Changing a nanobody against a polyketide cyclase/dehydrase/lipid transport protein from Intrasporangiaceae

The residue that gives this site its character is a glutamate on a strand of the target, an acidic side chain beside a run of greasy neighbors. A binder here has to satisfy a negative charge and cover a hydrophobic surface with the same loop. The target belongs to a family of proteins named for polyketide cyclases and lipid transport, and the chain shown may be one domain of a longer protein.

Target sequence: MVTVMRRFAFVDRWLLPARPGEVFEVLADVDGYPRWWPEVRSMRRIDDCRGTAVVRSRLPMNLHLQMTRETVDPDEGVLRVGIRGDLLGWAQWIVIDEGEGTAAVFTQEVEPAKRAWRAAASAAPVLGRHLLVRNHEAMMHSGRASLARYLRTGPAGPAGAG

The binder is a nanobody of 124 residues, numbered here sequentially along the chain rather than by an antibody scheme.

Starting nanobody: QVQLVESGGGLVQAGDSLTLSCAASGRTKLVQAMGWFRQHPGKEREFVASIRLDDGITYYADSVKGRFTISRDDVKNMVYLQMNSLKPEDTAVYYCAASYVRWGLDSPDLYVYWGQGTQVTVSS

Folding the sequences together gives this model.
């Protein structure tokens, strides 16, 4: 029973050298993502609950996403959005106090739309799936490193320096 | 956050049955699946069974199919593992885990919350 493998589930754990509140505030600042996460090329607010983003990682294609706020819970450290456009599903951050630092746990369940799937799977569905998984991994590796750097230097520049 | 507490482990004889329980508490609304994993001494955790909470679909490792049954009680916020026809090779620490995703549920990497585990020992 092999159904089309267009559905993806991801869990990525980022260990960050900052306090949980600081991490949560950066991740909750949806307009700020392009300032630190290179693969988030743009973000545009539509209203209080909705926005659009353009995301590009290693694959030579831009993903155009429409996002809807579902959860903002600072007490439980949860941020969740619904996703439509080139990906269909949701993404979520869970910010966990690890004592010596903070874990930002990214969870995501998405299905690429036909346009995005066709672009990635033009050779074969198995290869296309592997390329999308590697594309996600590259984006997440880049994001972790960039957020760690951003937290050390502050959102507008080094804290206390400037 | 979600807390998971396993119970029901113990020492039994080969051929016996045992039921493990997992109580979930905290912010469980967004949890989409729960599963059982086990860890033999010196080995990595291996998948045993999972259940999707919205539709009740279950998956089992080949080594336990036909012997183990995962089930849930939504009112009590509990998940169970009924283990029948136990064998010495079933001896392990059994862990309950919870996931926000509905696919890839045989991978421990996709589970965010874990219990502390309960020992099951099956003697011949």
């Amino acid at each position: 029973m092999v159904t089309v493998m267009r559905r993806f589930a991801f869990v990525d754990r980022w260990l960050l050298p900052a306090r949980p509140g600081e991490v949560f505030e950066v991740l909750a600042d949806v307009d700020g993502y392009p300032r630190w996460w290179p693969e988030v090329r743009s973000m545009r607010r539509i209203d209080d609950c909705r926005g659009t983003a353009v995301v590009r990682s290693r694959l030579p294609m831009n993903l155009h996403l429409q996002m809807t706020r579902e959860t903002v819970d600072p007490d439980e450290g949860v941020l969740r959005v619904g996703i439509r456009g080139d990906l269909l599903g949701w993404a979520q951050w869970i910010v966990i106090d690890e004592g010596e630092g903070t874990a930002a746990v990214f969870t995501q369940e998405v299905e690429p739309a036909k346009r995005a799937w066709r672009a990635a799977a033009s050779a074969a569905p198995v290869l296309g799936r592997h390329l999308l998984v590697r594309n996600h991994e590259a984006m997440m590796h880049s994001g972790r490193a960039s957020l760690a750097r951003y937290l050390r230097t502050g959102p507008a520049g080094p804290a206390g320096a400037g | 956050q979600v807390q998971l507490v396993e119970s029901g482990g113990g020492l039994v004889q080969a051929g016996d049955s045992l039921t493990l329980s997992c109580a979930a508490s905290g912010r469980t609304k967004l949890v989409q699946a729960m599963g059982w994993f086990r860890q033999h001494p010196g080995k990595e955790r291996e998948f045993v069974a999972s259940i999707r909470l919205d539709d009740g679909i279950t998956y089992y490792a080949d080594s336990v199919k036909g012997r183990f049954t995962i089930s849930r009680d939504d009112v009590k916020n509990m998940v169970y593992l009924q283990m029948n026809s136990l064998k010495p090779e079933d001896t392990a620490v059994y862990y309950c885990a919870a996931s926000y995703v509905r696919w890839g549920l045989d991978s421990p990497d996709l589970y965010v919350y874990w219990g502390q585990g309960t020992q099951v020992t099956v003697s011949s």

The glutamate is E109. Near it lie the target's A9, F10 and V11, with I94, V105 and T107 also in reach, and a second acidic area forms around E76 and D73. In the starting model, the binder's CDR3 does most of the work: Y100, V101, W103, L110 and V112 make side-chain contacts, while R102 and Y111 hydrogen-bond through their backbones to E109 and R13. From outside CDR3, the binder's R27 forms a salt bridge with D73, and the backbone of Q1 hydrogen-bonds to E76. All structures here are models, and whether each change helps or hurts binding is a computed call that no experiment has checked.

The first mutant carries two replacements in CDR3, D to G at position 109 and L to D at position 110. The old D109 only grazes the target's V11 and R13, while L110 sits against A9, F10 and V11. The pair is predicted to be strongly harmful, and the starting design remains the best design so far. The model no longer places either new residue reliably, so no new contacts can be read. A likely reason is the charge of aspartate in a hydrophobic spot, though the two replacements are not separated.

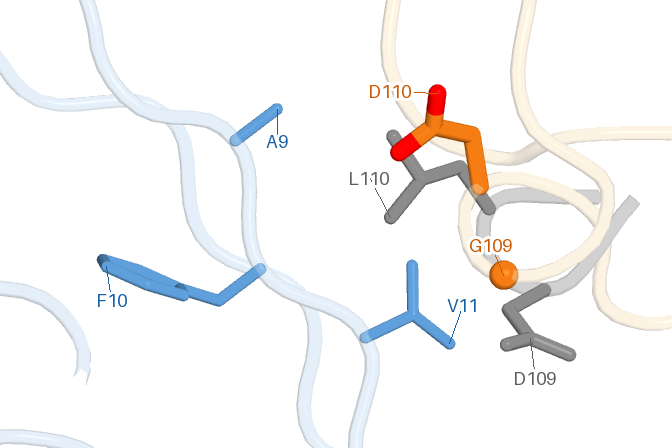
The replacements L to D at position 110 and D to G at position 109, with the old side chain in gray, the new one in orange and the target's A9, F10 and V11 in blue. The close-ups each come from a single predicted structure, whose polar contacts are dashed; a bond that most other predictions lack is treated as absent in the text.

The next mutant has L to F at position 110, the same CDR3 leucine that rests on the target's A9, F10 and V11. By the score it is inferior to the best design so far, which stands. The new phenylalanine still meets A9 and V11 but no longer F10, and the binder's W103 picks up a contact with A9. The larger, rigid ring probably fits this patch less well than leucine does.

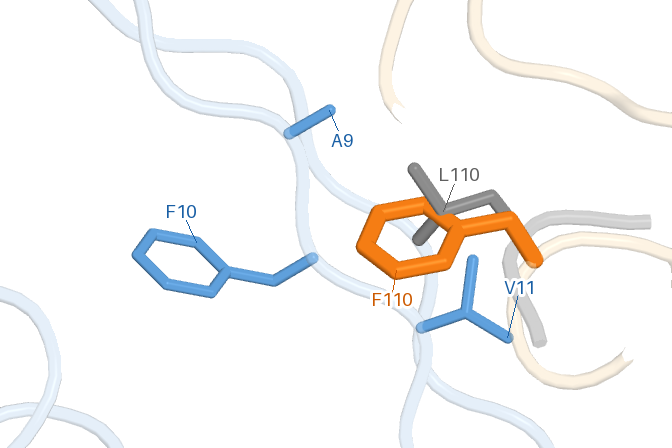
L to F at position 110, drawn with the target's A9, F10 and V11.

In CDR1, the replacement is L to V at position 30. The old leucine sits at the margin, making only light contact with the target's T71, R80 and Q92. This mutant is computed to be highly unfavorable and is not carried forward. The new valine has no reliable placement. Valine is shorter than leucine, but contacts this slight do not explain so large a drop.

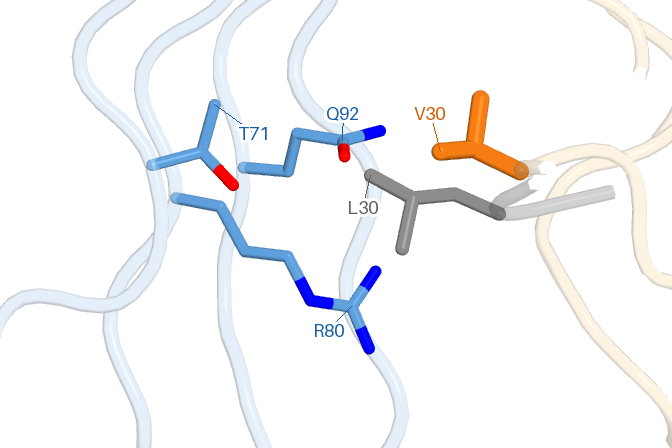
L to V at position 30, drawn with the target's T71, R80 and Q92.

Back in CDR3, W becomes L at position 103. The tryptophan lies against the target's R7 and E109. The mutant is predicted to stabilize the complex, and it becomes the best design so far. The new leucine touches R7, F8 and A9, while the neighboring V101 of the binder gives up its contact with E109. A plausible reading is that a smaller hydrophobic side chain suits F8 and A9 better than the bulky indole.

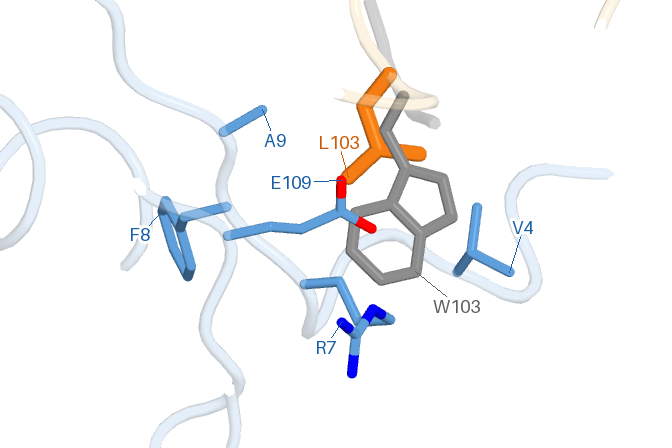
W to L at position 103, drawn with the target's V4, R7, F8, A9 and E109.

With L103 in place, the next mutant has Y to R at position 100. This CDR3 tyrosine packs against the target's I94. The replacement is predicted to destabilize the complex by a wide margin, so the best design so far keeps its tyrosine. The arginine cannot be placed with confidence. A positive charge beside a hydrophobic isoleucine is a likely cause.

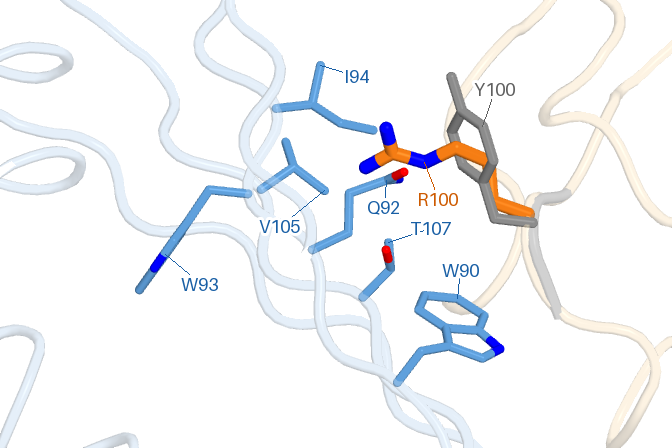
Y to R at position 100, with the mutant laid onto the earlier design's pose and the target's W90, Q92, W93, I94, V105 and T107 drawn.

Near the end of CDR3, Y gives way to I at position 113. The tyrosine has just a glancing contact with the target's I94. The mutant is computed to be unfavorable and is set aside. The isoleucine makes no lasting contact with the target, although the binder's Y100 gains one with T107. Perhaps the shorter side chain falls short of the surface that tyrosine grazes.

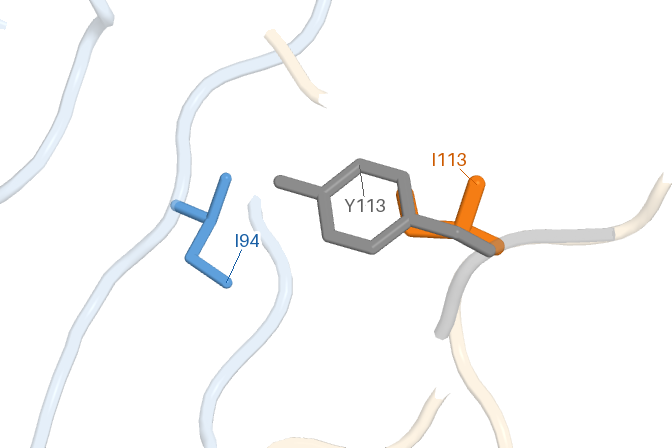
Y to I at position 113, drawn with the target's I94.

Two replacements come together in the next mutant, R to G at position 102 and L to V at position 110. R102 hydrogen-bonds to the target's E109 through its backbone, and in the current model L110 packs on F10 and V11. Together they are predicted to be harmful, and neither is kept. The glycine retains the backbone hydrogen bond, but the valine merely brushes V11, while Y100 gains T107. Valine's smaller size may leave the patch poorly covered; the share owed to each replacement is unknown.

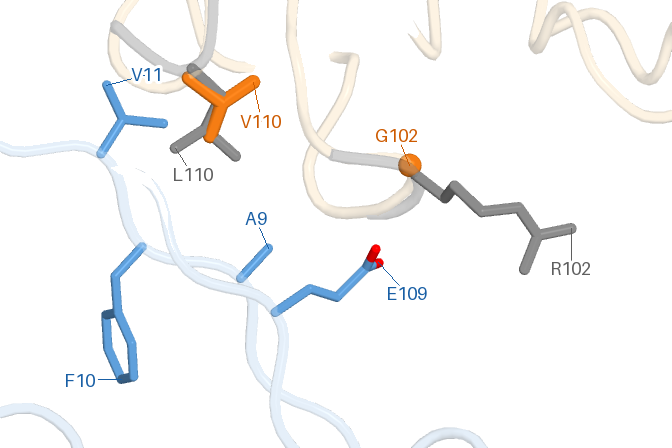
L to V at position 110 and R to G at position 102, drawn with the target's A9, F10, V11 and E109.

Another double mutant pairs V to A at position 101 with R to Y at position 102. V101 rests on the target's A9 and W90, and R102 again offers its backbone to E109. By the score this mutant is far inferior, and the best design so far is unchanged. Neither new residue has a trustworthy position. Alanine offers less hydrophobic surface than valine, which may contribute, but the effect of the tyrosine cannot be told apart from it.

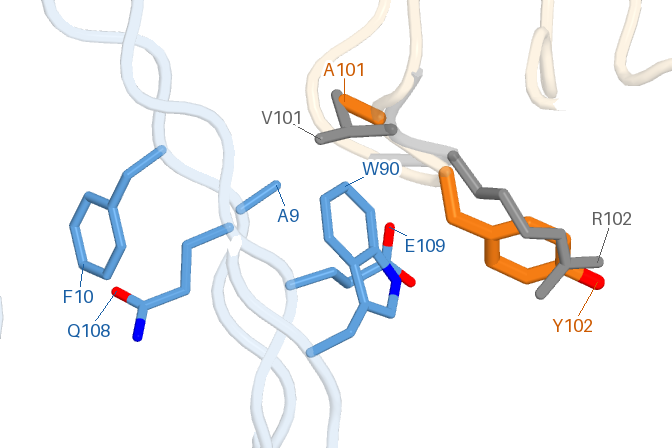
V to A at position 101 and R to Y at position 102, with the mutant laid onto the earlier design's pose and the target's A9, F10, W90, Q108 and E109 drawn.

At position 111, also in CDR3, Y is replaced by L. The tyrosine's backbone hydrogen-bonds to the target's R13. The replacement is predicted to be very harmful, and Y111 stays. The whole binding pose shifts: L111 has no stable contact, the salt bridge from the binder's R27 to D73 disappears, and L103 loses F8. New contacts do form, with Q1 on I96, R27 to the backbone of E76 and L30 on V78, yet they do not seem to make up for the losses.

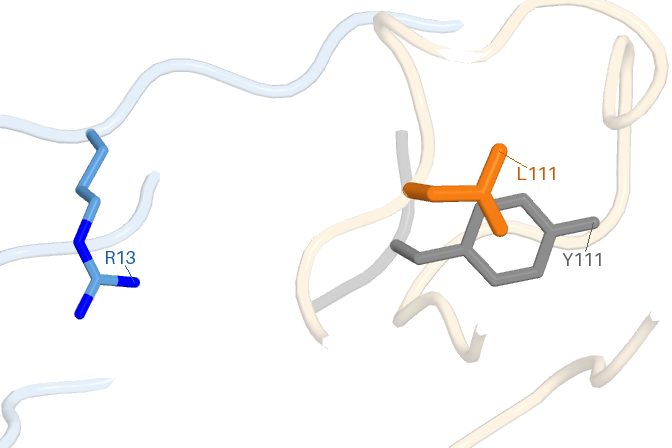
Y to L at position 111, drawn with the target's R13.

Position 100 comes up again, now with Y to V. The tyrosine packs against the target's I94. This mutant is superior by the score and becomes the best design so far, carrying V100 and L103. The valine touches both I94 and T107. Elsewhere, the binder's L30 now meets V78 and V101 meets E109. A compact hydrophobic side chain probably suits this spot better than the larger tyrosine.

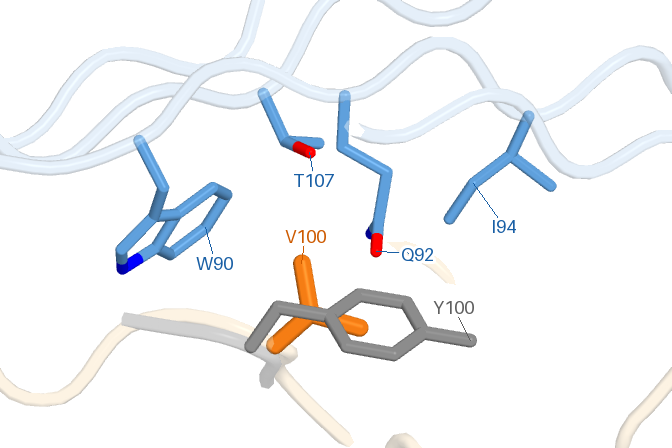
Y to V at position 100, drawn with the target's W90, Q92, I94 and T107.

The next mutant combines L to S at position 103 with P to D at position 108. L103 packs on the target's R7 and A9, and P108 lightly meets R13. The combination is computed to be unfavorable, so L103 and P108 both remain. The serine hydrogen-bonds to E109 through both backbone and side chain but no longer packs on R7 or A9; D108 makes no lasting contact, and V112 gains V11. The lost hydrophobic contact may outweigh the new polar one, though the part played by D108 is unclear.

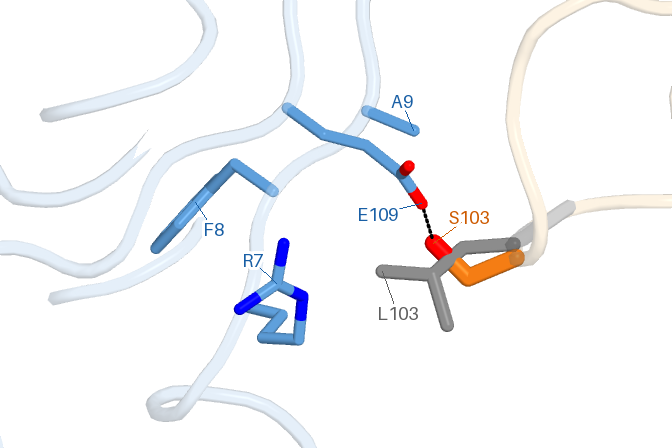
L to S at position 103, drawn with the target's R7, F8, A9 and E109.

A single replacement follows, R to W at position 102, where the arginine's backbone hydrogen-bonds to the target's E109. The mutant is predicted to destabilize the complex strongly, and R102 is retained. The tryptophan keeps that backbone hydrogen bond, and the only listed loss is the contact between the binder's L30 and V78. These contacts do not account for the size of the penalty; the bulk of tryptophan is one possible factor.

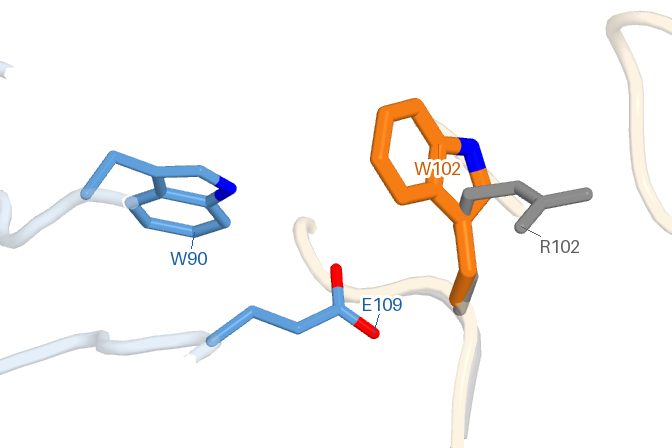
R to W at position 102, drawn with the target's W90 and E109.

At position 112, V becomes M. This CDR3 valine packs against the target's V105. The replacement is computed to be highly unfavorable, and the valine is kept. On paper the methionine does more, touching I94 as well as V105, so the contacts leave the result unexplained. It is a useful reminder that a longer side chain with an extra contact need not make a better design.

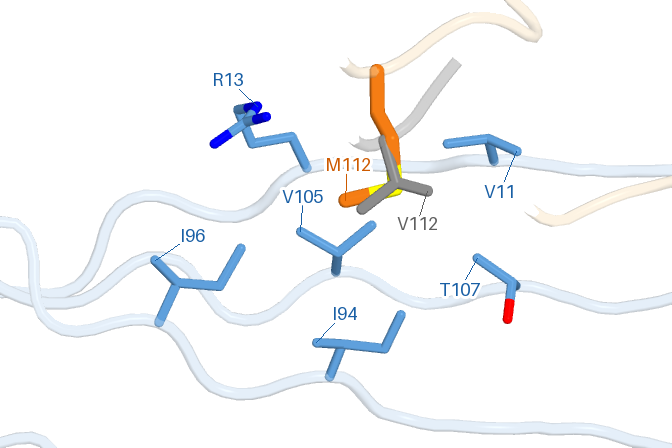
V to M at position 112, drawn with the target's V11, R13, I94, I96, V105 and T107.

Position 103 returns with L to T as the only change. The leucine packs on the target's R7 and A9. This mutant is inferior by the score, and the best design so far still has L103. Like the serine before it, the threonine hydrogen-bonds to E109 through backbone and side chain, and it too gives up the contacts with R7 and A9. Here no second replacement clouds the picture, and the loss of hydrophobic contact is the likeliest cause.

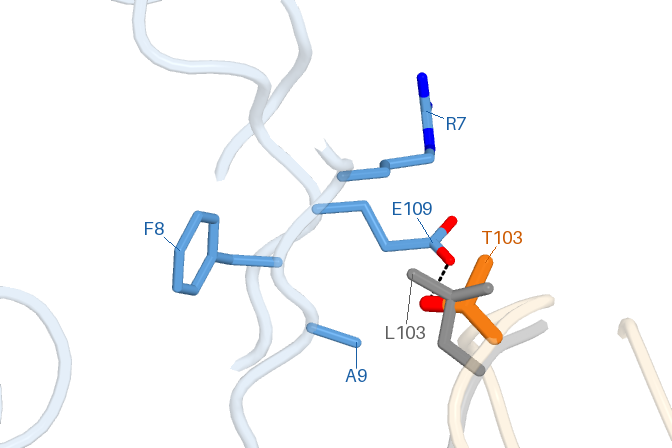
L to T at position 103, drawn with the target's R7, F8, A9 and E109.

At position 113, Y is now replaced by Q. The tyrosine just reaches the target's I94. The replacement is predicted to be severely harmful and goes no further. The glutamine grazes R13 instead of I94, and the binder's L103 loses A9. Swapping an aromatic side chain for a polar amide near a hydrophobic residue may be part of the reason, though such light contacts explain little of so large an effect.

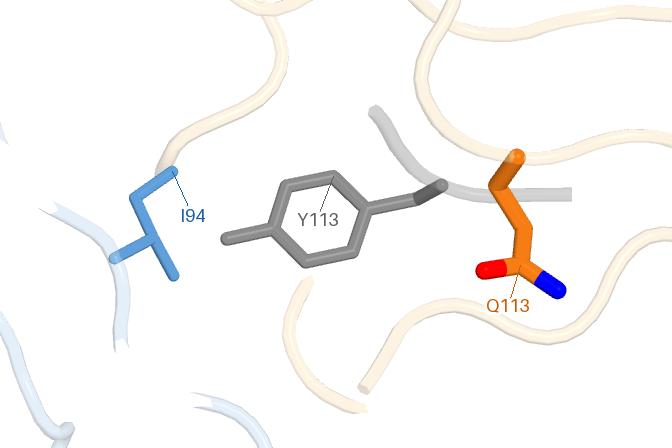
Y to Q at position 113, drawn with the target's I94.

The following mutant joins R to H at position 102 and L to M at position 110. R102 holds the target's E109 by its backbone, and L110 packs on F10 and V11. The pair is predicted to be helpful, and both replacements enter the best design so far. H102 keeps the backbone hydrogen bond, adds one from its side chain to E109 and packs on that residue too, while M110 covers A9, F10 and V11. Both changes plausibly contribute, but they are never tested apart.

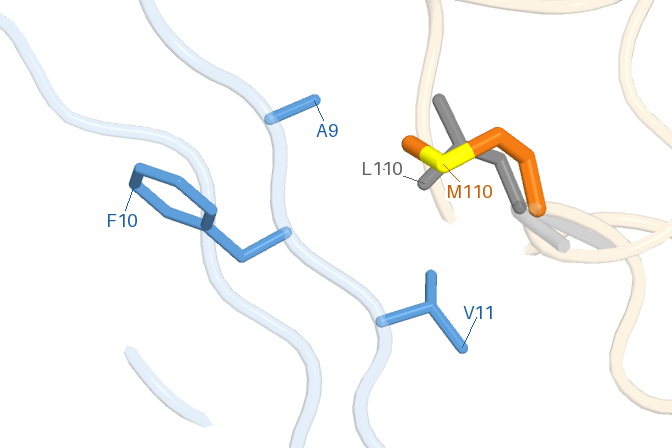
L to M at position 110, drawn with the target's A9, F10 and V11.

Position 100 changes once more, with V to W. The valine packs on the target's I94 and T107. The mutant is predicted to destabilize the complex by a large margin, and V100 stays. The tryptophan touches the same two residues, the binder's R27 gains a salt bridge with E76, and Y113 gains I96. Against this, Q1 loses its hydrogen bonds to E76 and R27 no longer packs on D73. The large indole may disturb the fit around it.

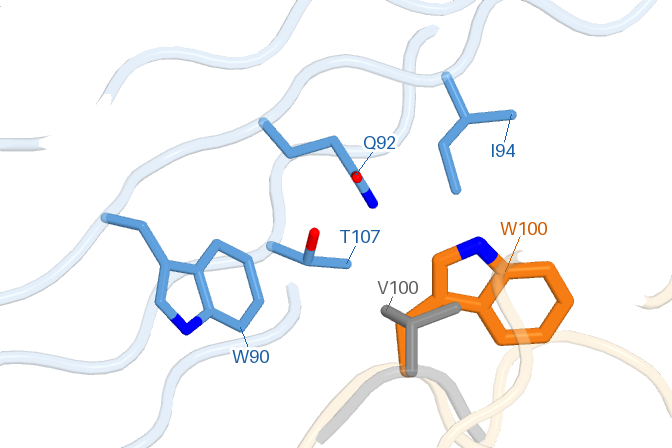
V to W at position 100, drawn with the target's W90, Q92, I94 and T107.

The overall best design is therefore the one with four replacements from the start: Y to V at position 100, R to H at position 102, W to L at position 103 and L to M at position 110. It is computed to be far superior to the starting design, and its interface is modelled with confidence.

Best design: QVQLVESGGGLVQAGDSLTLSCAASGRTKLVQAMGWFRQHPGKEREFVASIRLDDGITYYADSVKGRFTISRDDVKNMVYLQMNSLKPEDTAVYYCAASVVHLGLDSPDMYVYWGQGTQVTVSS

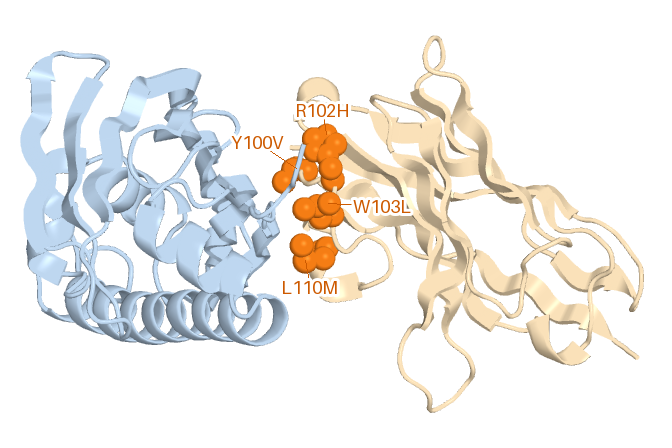
The whole complex of the best design, with the target in pale blue, the binder in pale orange and the side chains that differ from the start as orange spheres.

What the predictions favor for this target is a CDR3 that is mostly hydrophobic, with one polar residue facing E109. At position 100, beside the target's I94 and T107, they favor a compact hydrophobic side chain: valine does better than tyrosine, while arginine and tryptophan do much worse than the residues they replace. At position 103, near R7, F8 and A9, leucine is preferred to tryptophan, and threonine loses ground despite its hydrogen bonds to E109. Serine points the same way, but only alongside a second change.

Position 110 needs an uncharged side chain that covers A9, F10 and V11. Methionine is in the best design, phenylalanine is less favorable than leucine, and valine and aspartate appear only in unfavorable pairs. At position 102, histidine can engage E109 with its side chain as well as its backbone, but its benefit is not separated from that of M110. Tryptophan there is clearly disfavored, even with the backbone hydrogen bond intact.

Several positions are best left alone. V112, on V105, does not tolerate methionine, and Y111 does not tolerate leucine. Y113 is preferred to isoleucine or glutamine, and L30 to valine, although their contacts are too light to show why. V101, which meets A9, V11, W90 and E109 in the best design, is worth keeping, but its only replacement came with another. Q1 and R27 were never changed; their modelled polar contacts with E76 and D73 are a sensible feature to preserve. Above all, avoid placing charge against the hydrophobic patches, avoid large aromatics at positions 100, 102 and 103, and do not trade hydrophobic cover at position 103 for a hydrogen bond.